Side-chain changes in an antibody Fv modelled against dephospho-CoA kinase

The target is dephospho-CoA kinase from Corynebacterium jeikeium: MITIGLTGGIGSGKSTVSSRLAELGAFIVDADLVAREIVEPGQPALAELADAFDGVLNPDGTLNRGELARQAFATPEATEKLNAITHPRIRARTEELFKQGRESGAQVLVYDMPLLIENGEVDKVDHVLVVDAPDELRIDRLVQHRGLDENDARRRIAAQIDRATRLNAADTVLDNSGTVEQLLEQVDGFWGGL

The starting Fv, numbered sequentially along each chain, is: VH: EVQLVESGGGLVQPGGSLRLSCAASGFTSSVYQVHWVRQAPGKGLEWVAKIGTYYAYKYYADSVKGRFTISADTSKNTAYLQMNSLRAEDTAVYYCSRPQRPGRRSVMDYWGQGTLVTVSS VL: DIQMTQSPSSLSASVGDRVTITCRASQDIYNFLAWYQQKPGKAPKLLIYSANKLQSGVPSRFSGSRSGTDFTLTISSLQPEDFATYYCQQSRSRRGLTFGQGTKVEIK

Modelled complex:
């Protein structure tokens, strides 16, 4: 089995690539889904978060993510408390899913992780696959398809690692400056070499 | 116009240390990934170490782990190989190399001329 | 970790001959294989990347192919300047690379 770290900046079209790789037969490990799963009702981390942060549960017992974010990112100490509760469980669940991928007989595992590079996780994978698009095109896509204000889109892009830094970590670059069809042709070409 | 120039080779006793440099010039791209590859006299190529300079990801061949350290100074376009606890089997010509652009999957497009390291008593 | 077994260790051929060199990986490396040419006293030169893609400026008489874990470099019509040693190199894992042992091509 080969492990592929899939990443890209906001508005780059990473989800299109992830969906196509799944259709082609990849075992997908979605980092955002893992982070949500470990704090679902009945999970130990949710109980610990409710003990550590006041009023972070909704009436139905689910996590109030907005209120947690308000408290946890208010100070570095609160952020450390959040991370101490969540990071070990995210790590353990991710490792469990990698094991499930190996045991499933899958030939390709895709670790779909927006912050692969920023979090220093490139060593977890055999191959870093980057979805790339120019910043101005990413802004246009965020405004048109997600309804973001242009200044908000620019601010979100500026908060991420820059394009050159992302490209320098890449083992393969998929260019999404053109049509969806042109991007999918590159995905199919990459898959065909596996 | 594009050049990689190695320096710092020489004669050293077993257990000694040397620091190799790889100076880059004439590159139009800011992409930095540098490899060290060695070749013992009359033998084949052996990959030694790799660095990705923006995040300083460092990888080593098992034969040199714990003894060699790769580093880079991006402001000087120079990579380094610090070689400690040298052994006779480290005697080789040491090449530095790098890819032309991002996404080349550690393909070595450019090579320097090599610098000789001799480890002998 | 990944061993590259290259064969033959040497061969002799005449100008105009078709020459084939093989490289076997100890495990699946997909298309993450490159071929290099090295002449005496010179640094290696990249010929083929991604198993079968010709590097810019390399003559079209060079080609690469893959069958499972077996990789082949072919020189369709050997020229005097092709007298050299040839190496394969795998890059499946970003954490480590390996070369084959080399194949010396000598002109009869």
């Amino acid at each position: 089995m080969i492990t592929i770290g899939l990443t890209g900046g906001i508005g780059s079209g990473k989800s299109t690539v992830s969906s196509r790789l799944a259709e082609l037969g990849a075992f997908i490990v979605d980092a955002d889904l893992v982070a949500r799963e470990i704090v679902e009702p009945g999970q130990p981390a949710l109980a610990e978060l409710a003990d550590a942060f006041d009023g972070v549960l909704n009436p139905d017992g689910t996590l109030n993510r907005g209120e947690l974010a308000r408290q946890a990112f208010a100070t570095p100490e609160a952020t450390e408390k959040l991370n101490a509760i969540t990071h070990p469980r995210i790590r353990a669940r991710t490792e469990e899913l990698f094991k499930q991928g190996r045991e499933s007989g899958a030939q390709v595992l895709v670790y779909d992780m927006p912050l692969l590079i920023e979090n220093g996780e490139v060593d977890k994978v055999d191959h870093v696959l980057v979805v790339d698009a120019p910043d101005e095109l990413r802004i246009d896509r965020l405004v048109q398809h997600r309804g973001l204000d242009e200044n908000d889109a620019r601010r979100r892009i500026a908060a991420q690692i820059d394009r050159a830094t992302r490209l320098n970590a890449a083992d393969t670059v998929l260019d999404n400056s053109g049509t969806v069809e042109q991007l999918l042709e590159q995905v199919d070409g990459f898959w065909g070499g596996l | 116009e594009v050049q990689l120039v190695e320096s710092g080779g020489g004669l050293v006793q077993p257990g000694g240390s040397l620091r190799l440099s790889c100076a880059a010039s004439g590159f139009t791209s800011s992409v930095y990934q540098v490899h060290w590859v060695r070749q013992a006299p009359g033998k084949g190529l052996e990959w030694v170490a790799k660095i990705g300079t923006y995040y300083a990801y460092k990888y080593y061949a098992d034969s040199v782990k714990g003894r060699f350290t790769i580093s880079a100074d991006t402001s000087k376009n120079t990579a380094y190989l610090q070689m400690n606890s040298l052994r006779a089997e480290d005697t080789a010509v040491y090449y530095c190399s790098r890819p032309q652009r991002p996404g080349r999957r550690s393909v070595m497009d450019y090579w320097g001329q090599g610098t000789l390291v001799t480890v002998s008593s | 970790d990944i061993q590259m077994t290259q064969s033959p260790s040497s061969l002799s051929a005449s100008v105009g001959d078709r020459v084939t060199i093989t490289c076997r990986a100890s495990q699946d490396i997909y298309n993450f294989l490159a071929w290099y040419q090295q002449k005496p006293g010179k640094a290696p030169k990249l010929l083929i990347y991604s198993a079968n893609k010709l590097q810019s400026g390399v003559p079209s008489r060079f080609s690469g192919s893959r069958s499972g874990t077996d990789f082949t470099l072919t020189i369709s019509s050997l020229q005097p300047e092709d007298f050299a040693t040839y190496y394969c190199q795998q890059s499946r894992s970003r954490r480590g690379l390996t070369f084959g042992q080399g194949t010396k091509v000598e002109i009869k």

All structures and binding outcomes described here are computed predictions, with no affinity measurements behind them.

The first design carries VH Y55→S in CDR-H2, where the tyrosine packs against target I117. Predicted binding is essentially unchanged, and the starting Fv remains the reference. The serine makes no lasting contact with the target, which suggests that the ring's contact with I117 contributes little.

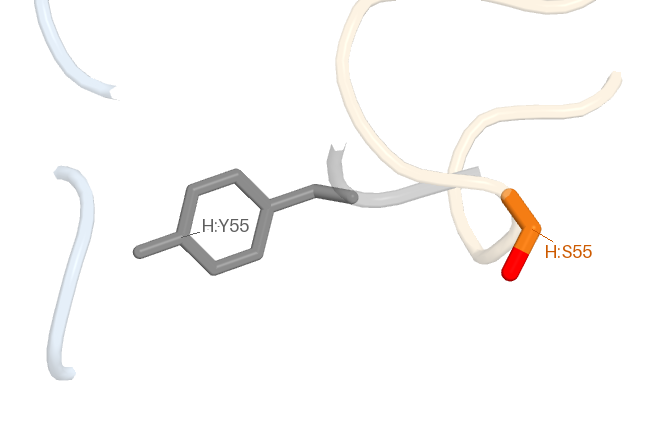
VH Y55→S, with the old binder overlaid on the new pose and no target residue near enough to draw; close-ups show old side chains in gray, new ones in orange and target residues in blue. The close-ups each come from a single predicted structure, whose polar contacts are dashed; the description keeps to bonds found in a majority of the models.

VL R95→L, in CDR-L3, replaces an arginine that hydrogen-bonds to the backbone of target D123. This design ranks far worse and is set aside. It cannot be placed on the target with confidence. Leucine has neither charge nor a side-chain hydrogen-bond donor, so it is probably a poor partner for this polar, acidic stretch.

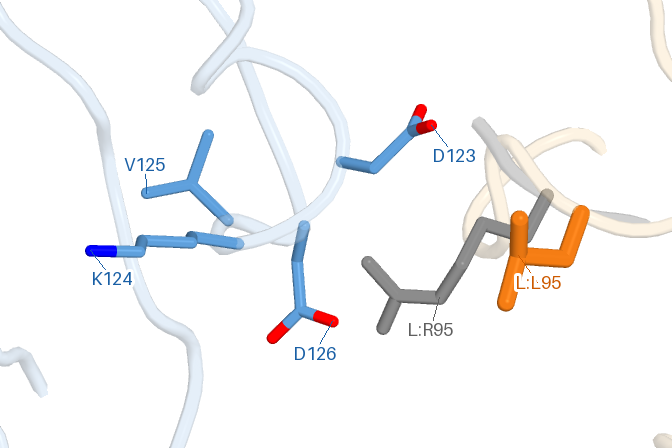
VL R95→L beside target D123, K124, V125 and D126.

In CDR-H1, VH V31→S alters a valine that rests against target N168. Computed binding goes down sharply, so valine stays. The model finds no reliable pose for the variant. The small, branched side chain may supply a close fit against the target helix that serine cannot, although that contact hardly explains so large an effect.

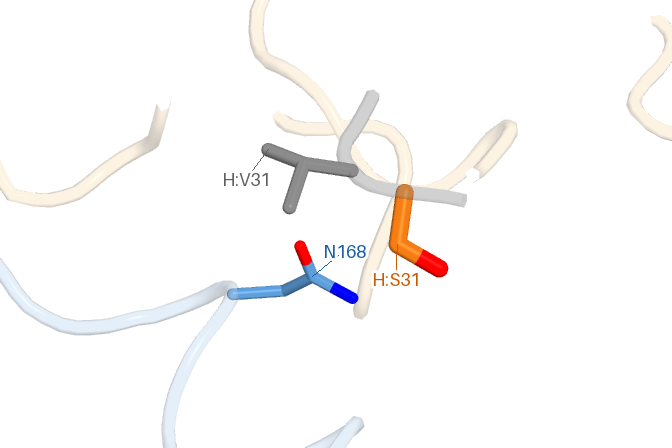
VH V31→S near target N168, with the variant overlaid on the earlier pose.

The next change is VH R105→G in CDR-H3, where the arginine lies against H127 on a target strand. It is predicted to strengthen binding, and this design becomes the reference. G105 forms a main-chain hydrogen bond with the backbone of target D171. Elsewhere, VH Y32 and Y54 gain backbone hydrogen bonds with target N168, and Y54 also packs against A164. Removing the long side chain seems to let VH settle closer to the target.

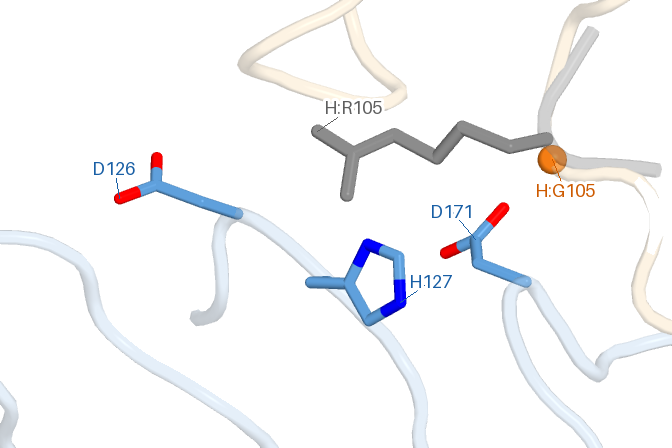
VH R105→G with target D126, H127 and D171.

VH Y54→L concerns a CDR-H2 tyrosine that now packs on target A164 and N168 and has a backbone hydrogen bond with the latter. Predicted binding is improved, and the leucine is carried forward with G105. It keeps the same contacts, while VL R94 gains packing against target V122. A less bulky residue may sit more easily on this helix, but the local contacts do not show why.

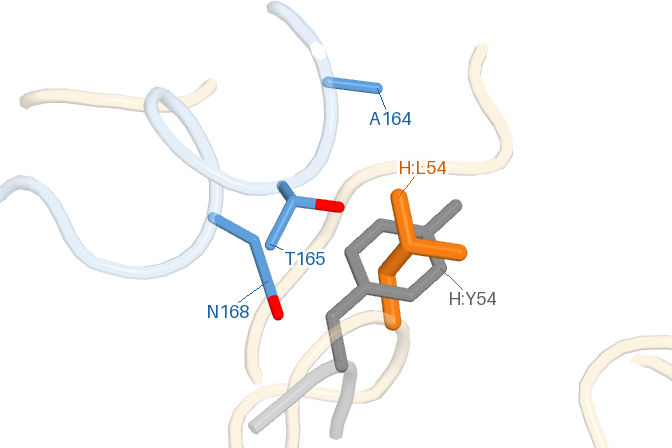
VH Y54→L against target A164, T165 and N168.

In CDR-L3, VL S93→L enlarges a serine that packs against target D126. The result is expected to be a weaker binder, and the reference is retained. Leucine only grazes D126. Neighbouring VL R94 loses its main-chain hydrogen bond to that residue and its packing on target V122, and VL F32 loses contact with target I2. A bulky nonpolar group beside the aspartate probably disturbs how the loop is seated.

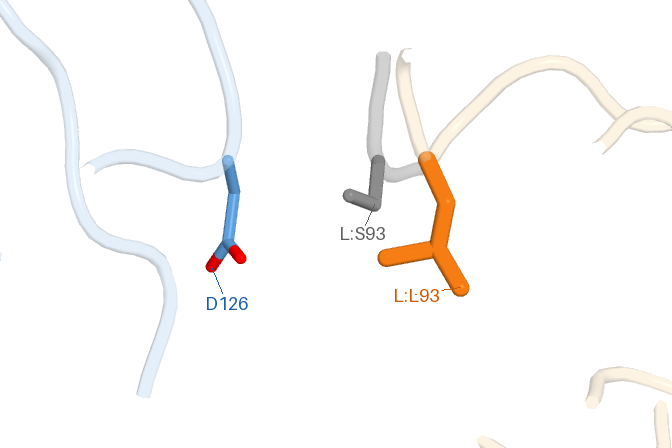
VL S93→L next to target D126.

The following design combines VH G52→Y, VH Y55→S, VH G105→S and VL Y30→F. In the reference, G52 hardly reaches target N168, while Y55 packs on I117 and T165 and has a backbone hydrogen bond with N168. G105 is bonded to the D171 backbone. In CDR-L1, Y30 packs on target I2 and L194 and hydrogen-bonds to the I2 backbone. The combination ranks better and becomes the new reference.

Y52 fills the space against target N168 and A169 and hydrogen-bonds to D171. S55 gives up the packing but adds a side-chain bond to N168, which VH T53 now bonds as well. S105 adds a bond to the D171 backbone, and F30 keeps the tyrosine's packing without its hydrogen bond. VH Y59 and VL F32 stop packing on target D123 and I2, respectively. The richer polar network around N168 and D171 is a plausible source of the gain, but no single change can be credited.

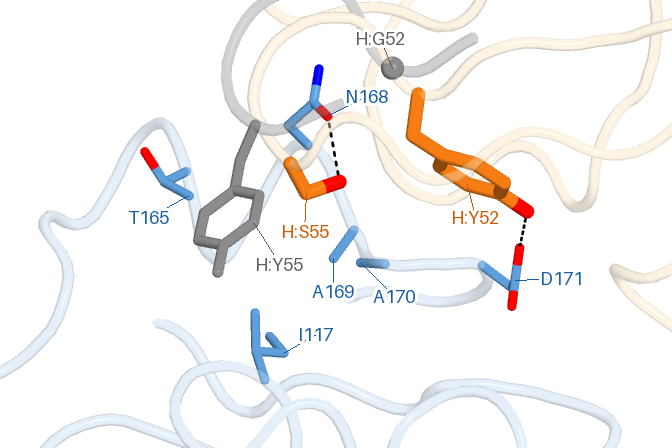
VH Y55→S and G52→Y among target I117, T165, N168, A169, A170 and D171.

VH Y57→F removes the hydroxyl from a CDR-H2 ring that packs on target V122. Computed binding holds about level, and the change is not adopted. Phenylalanine touches target I117 and A169 as well as V122, and VL F32 regains I2. Either ring appears to suit this nonpolar patch, with no evident benefit from the extra packing.

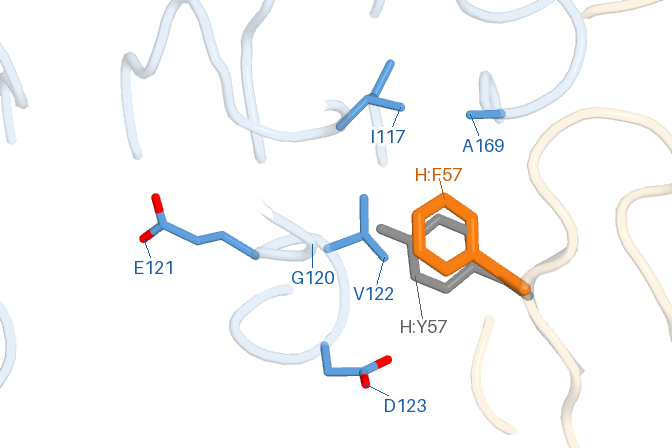
VH Y57→F with target I117, G120, E121, V122, D123 and A169.

VH L54→A shortens the residue that covers target A164, T165 and N168 and has a backbone bond with N168. The design ranks about the same, so leucine is kept. Alanine loses A164 but retains the other contacts. VH S55 loses its bonds to target N168 and VH Y52 its packing there, while VL R92 gains contact with target I2. Since both leucine and alanine serve, the earlier gain at this position may owe more to removing the ring than to leucine itself.

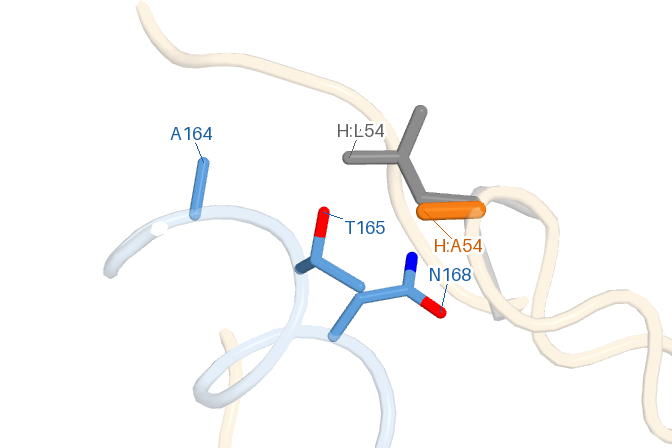
VH L54→A against target A164, T165 and N168.

In CDR-H3, VH P102→L exchanges a proline that lies on target L167. Predicted binding is again about unchanged, and the reference stands. Leucine packs on the same residue and VL F32 regains target I2, but VH T53 and S105 lose their side-chain bonds to N168 and the D171 backbone, respectively. Nonpolar contact with L167 seems to be enough here, without the rigidity of proline.

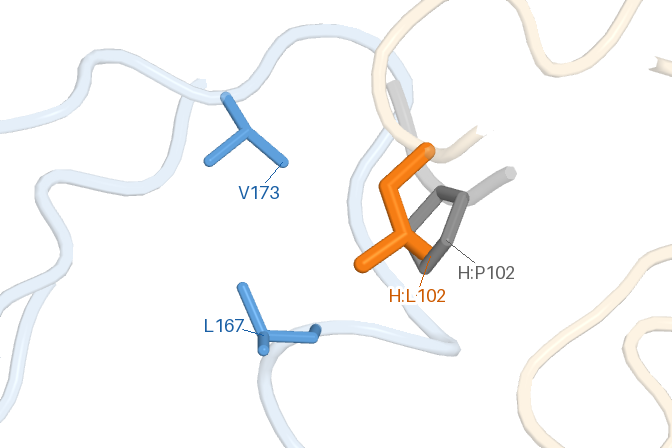
VH P102→L near target L167 and V173.

VL R95→P returns to the CDR-L3 arginine, which in the current reference bonds to the backbones of target D123 and V125 and forms a salt bridge with D126. The change is predicted to weaken binding and is dropped. Proline has no persistent target contact, and VL R94 stops packing on D126. Together with the leucine result, this points to a need for a long, positively charged hydrogen-bond donor.

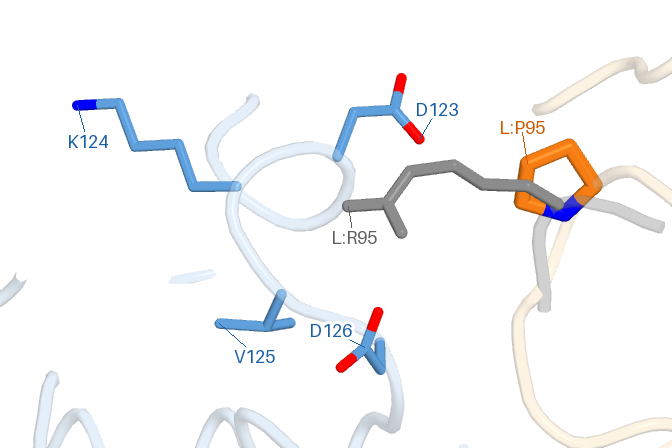
VL R95→P beside target D123, K124, V125 and D126.

VH S55→D puts a negative charge in place of the serine that bonds to target N168 through backbone and side chain. The ranking hardly moves, and serine remains. Aspartate only brushes target I117, N168 and A169, and VH Y52 loses its packing on N168. Meanwhile VH Y57 gains a bond to the target G120 backbone and packing on D123. These may offset the losses at a position that has now accepted aromatic, polar and acidic residues.

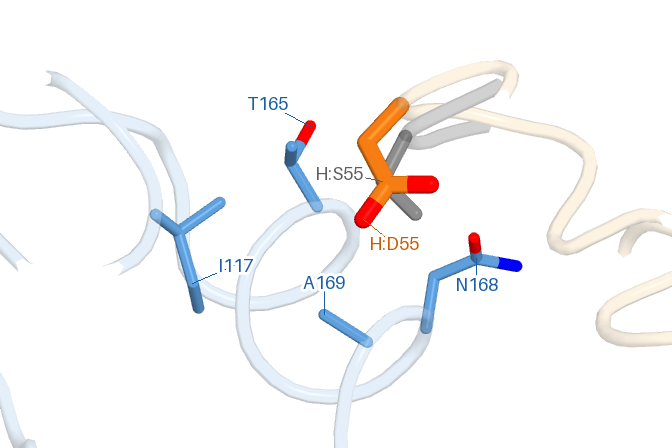
VH S55→D with target I117, T165, N168 and A169.

Another design brings together VH Y52→F, VH Y59→N, VL F32→W and VL R92→E. Beforehand, Y52 packs on target N168 and A169 and bonds to D171, and Y59 bonds to D123. F32 packs on target H127 and L194, while R92 bonds to the M1 backbone and pairs with D126. Computed binding goes down steeply, and none of the changes is kept. The Fv adopts a different pose, in which F52, N59 and E92 have no stable target contact and W32 only skims D123. Lost hydroxyls, a shorter reach at VH 59, a larger ring at VL 32 and a charge reversal facing D126 could each contribute, and their effects cannot be separated.

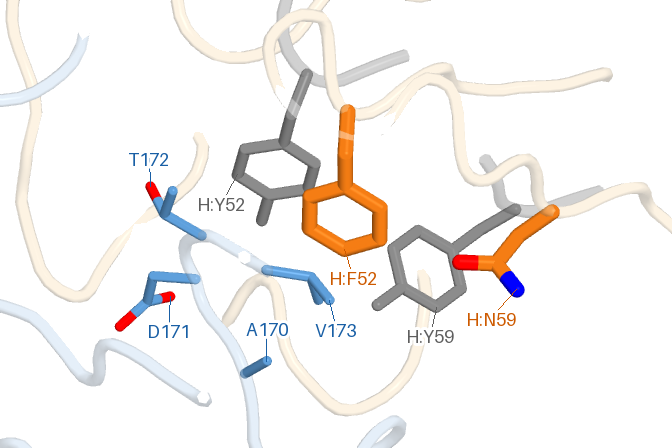
VH Y52→F and Y59→N with target A170, D171, T172 and V173, the old binder overlaid on the new pose.

VH Y52→R, VH S55→D, VH S105→D and VL S93→H are then made together. They replace the tyrosine that contacts target N168, A169 and D171, the VH serines bonded to N168 and the D171 backbone, and the VL serine that lightly touches D126. This design is expected to be a much weaker binder, and the reference is left as it was. No dependable pose emerges. S55→D is tolerated alone, so suspicion falls on the other changes or their combination. Possible causes are loss of the Y52 ring, repulsion between D105 and target D171, and crowding at VL 93.

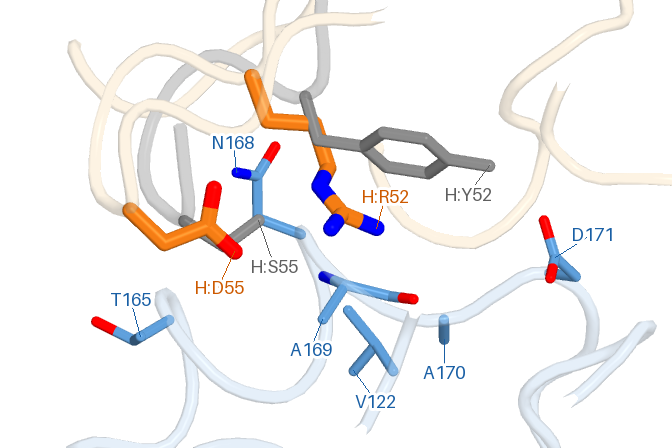
VH Y52→R and S55→D among target V122, T165, N168, A169, A170 and D171.

The best design overall carries VH G52→Y, Y54→L, Y55→S and R105→S, with VL Y30→F. It ranks far better than the starting Fv, and its interface is predicted with confidence.

Its sequence is: VH: EVQLVESGGGLVQPGGSLRLSCAASGFTSSVYQVHWVRQAPGKGLEWVAKIYTLSAYKYYADSVKGRFTISADTSKNTAYLQMNSLRAEDTAVYYCSRPQRPGRSSVMDYWGQGTLVTVSS VL: DIQMTQSPSSLSASVGDRVTITCRASQDIFNFLAWYQQKPGKAPKLLIYSANKLQSGVPSRFSGSRSGTDFTLTISSLQPEDFATYYCQQSRSRRGLTFGQGTKVEIK

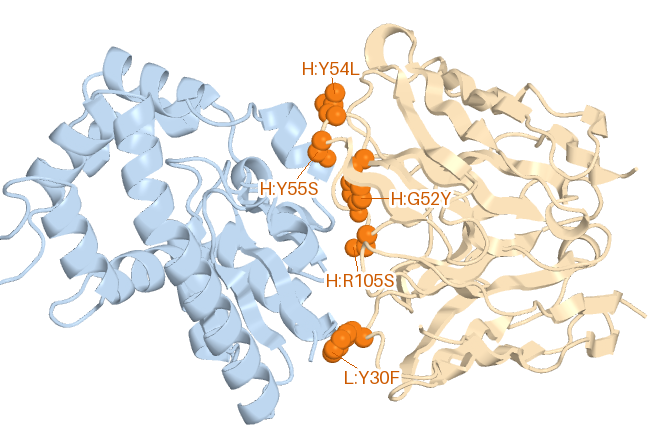
The final complex, with the target in pale blue, the binder in pale orange and side chains that differ from the start as orange spheres.

On the VH side, the predictions favor close packing and hydrogen bonding along the target from A164 to D171. The best design uses valine at VH 31, a tyrosine at 52 that reaches D171, an aliphatic residue at 54, and a small residue at 105 whose main chain bonds to D171. VH T53 and Y59 add bonds to target N168 and D123. There is more freedom at VH 55, at 57, where either tested ring serves, and at 102, where proline and leucine both cover target L167.

On the VL side, they favor positive hydrogen-bond donors facing the acidic surface of target D123, D126 and D171. VL R92, R94 and R95 fill this role, although only R95 is tested alone. VL F30 and F32 cover target I2, H127 and L194, while VL N31 and the framework residue R66 bond to the G193 backbone. The predictions argue against nonpolar replacements for VL R95, bulk at VL 93, serine at VH 31 and a return to arginine at VH 105. Less certainly, since the evidence comes from combined changes, they also disfavor acidic side chains facing target D126 or D171.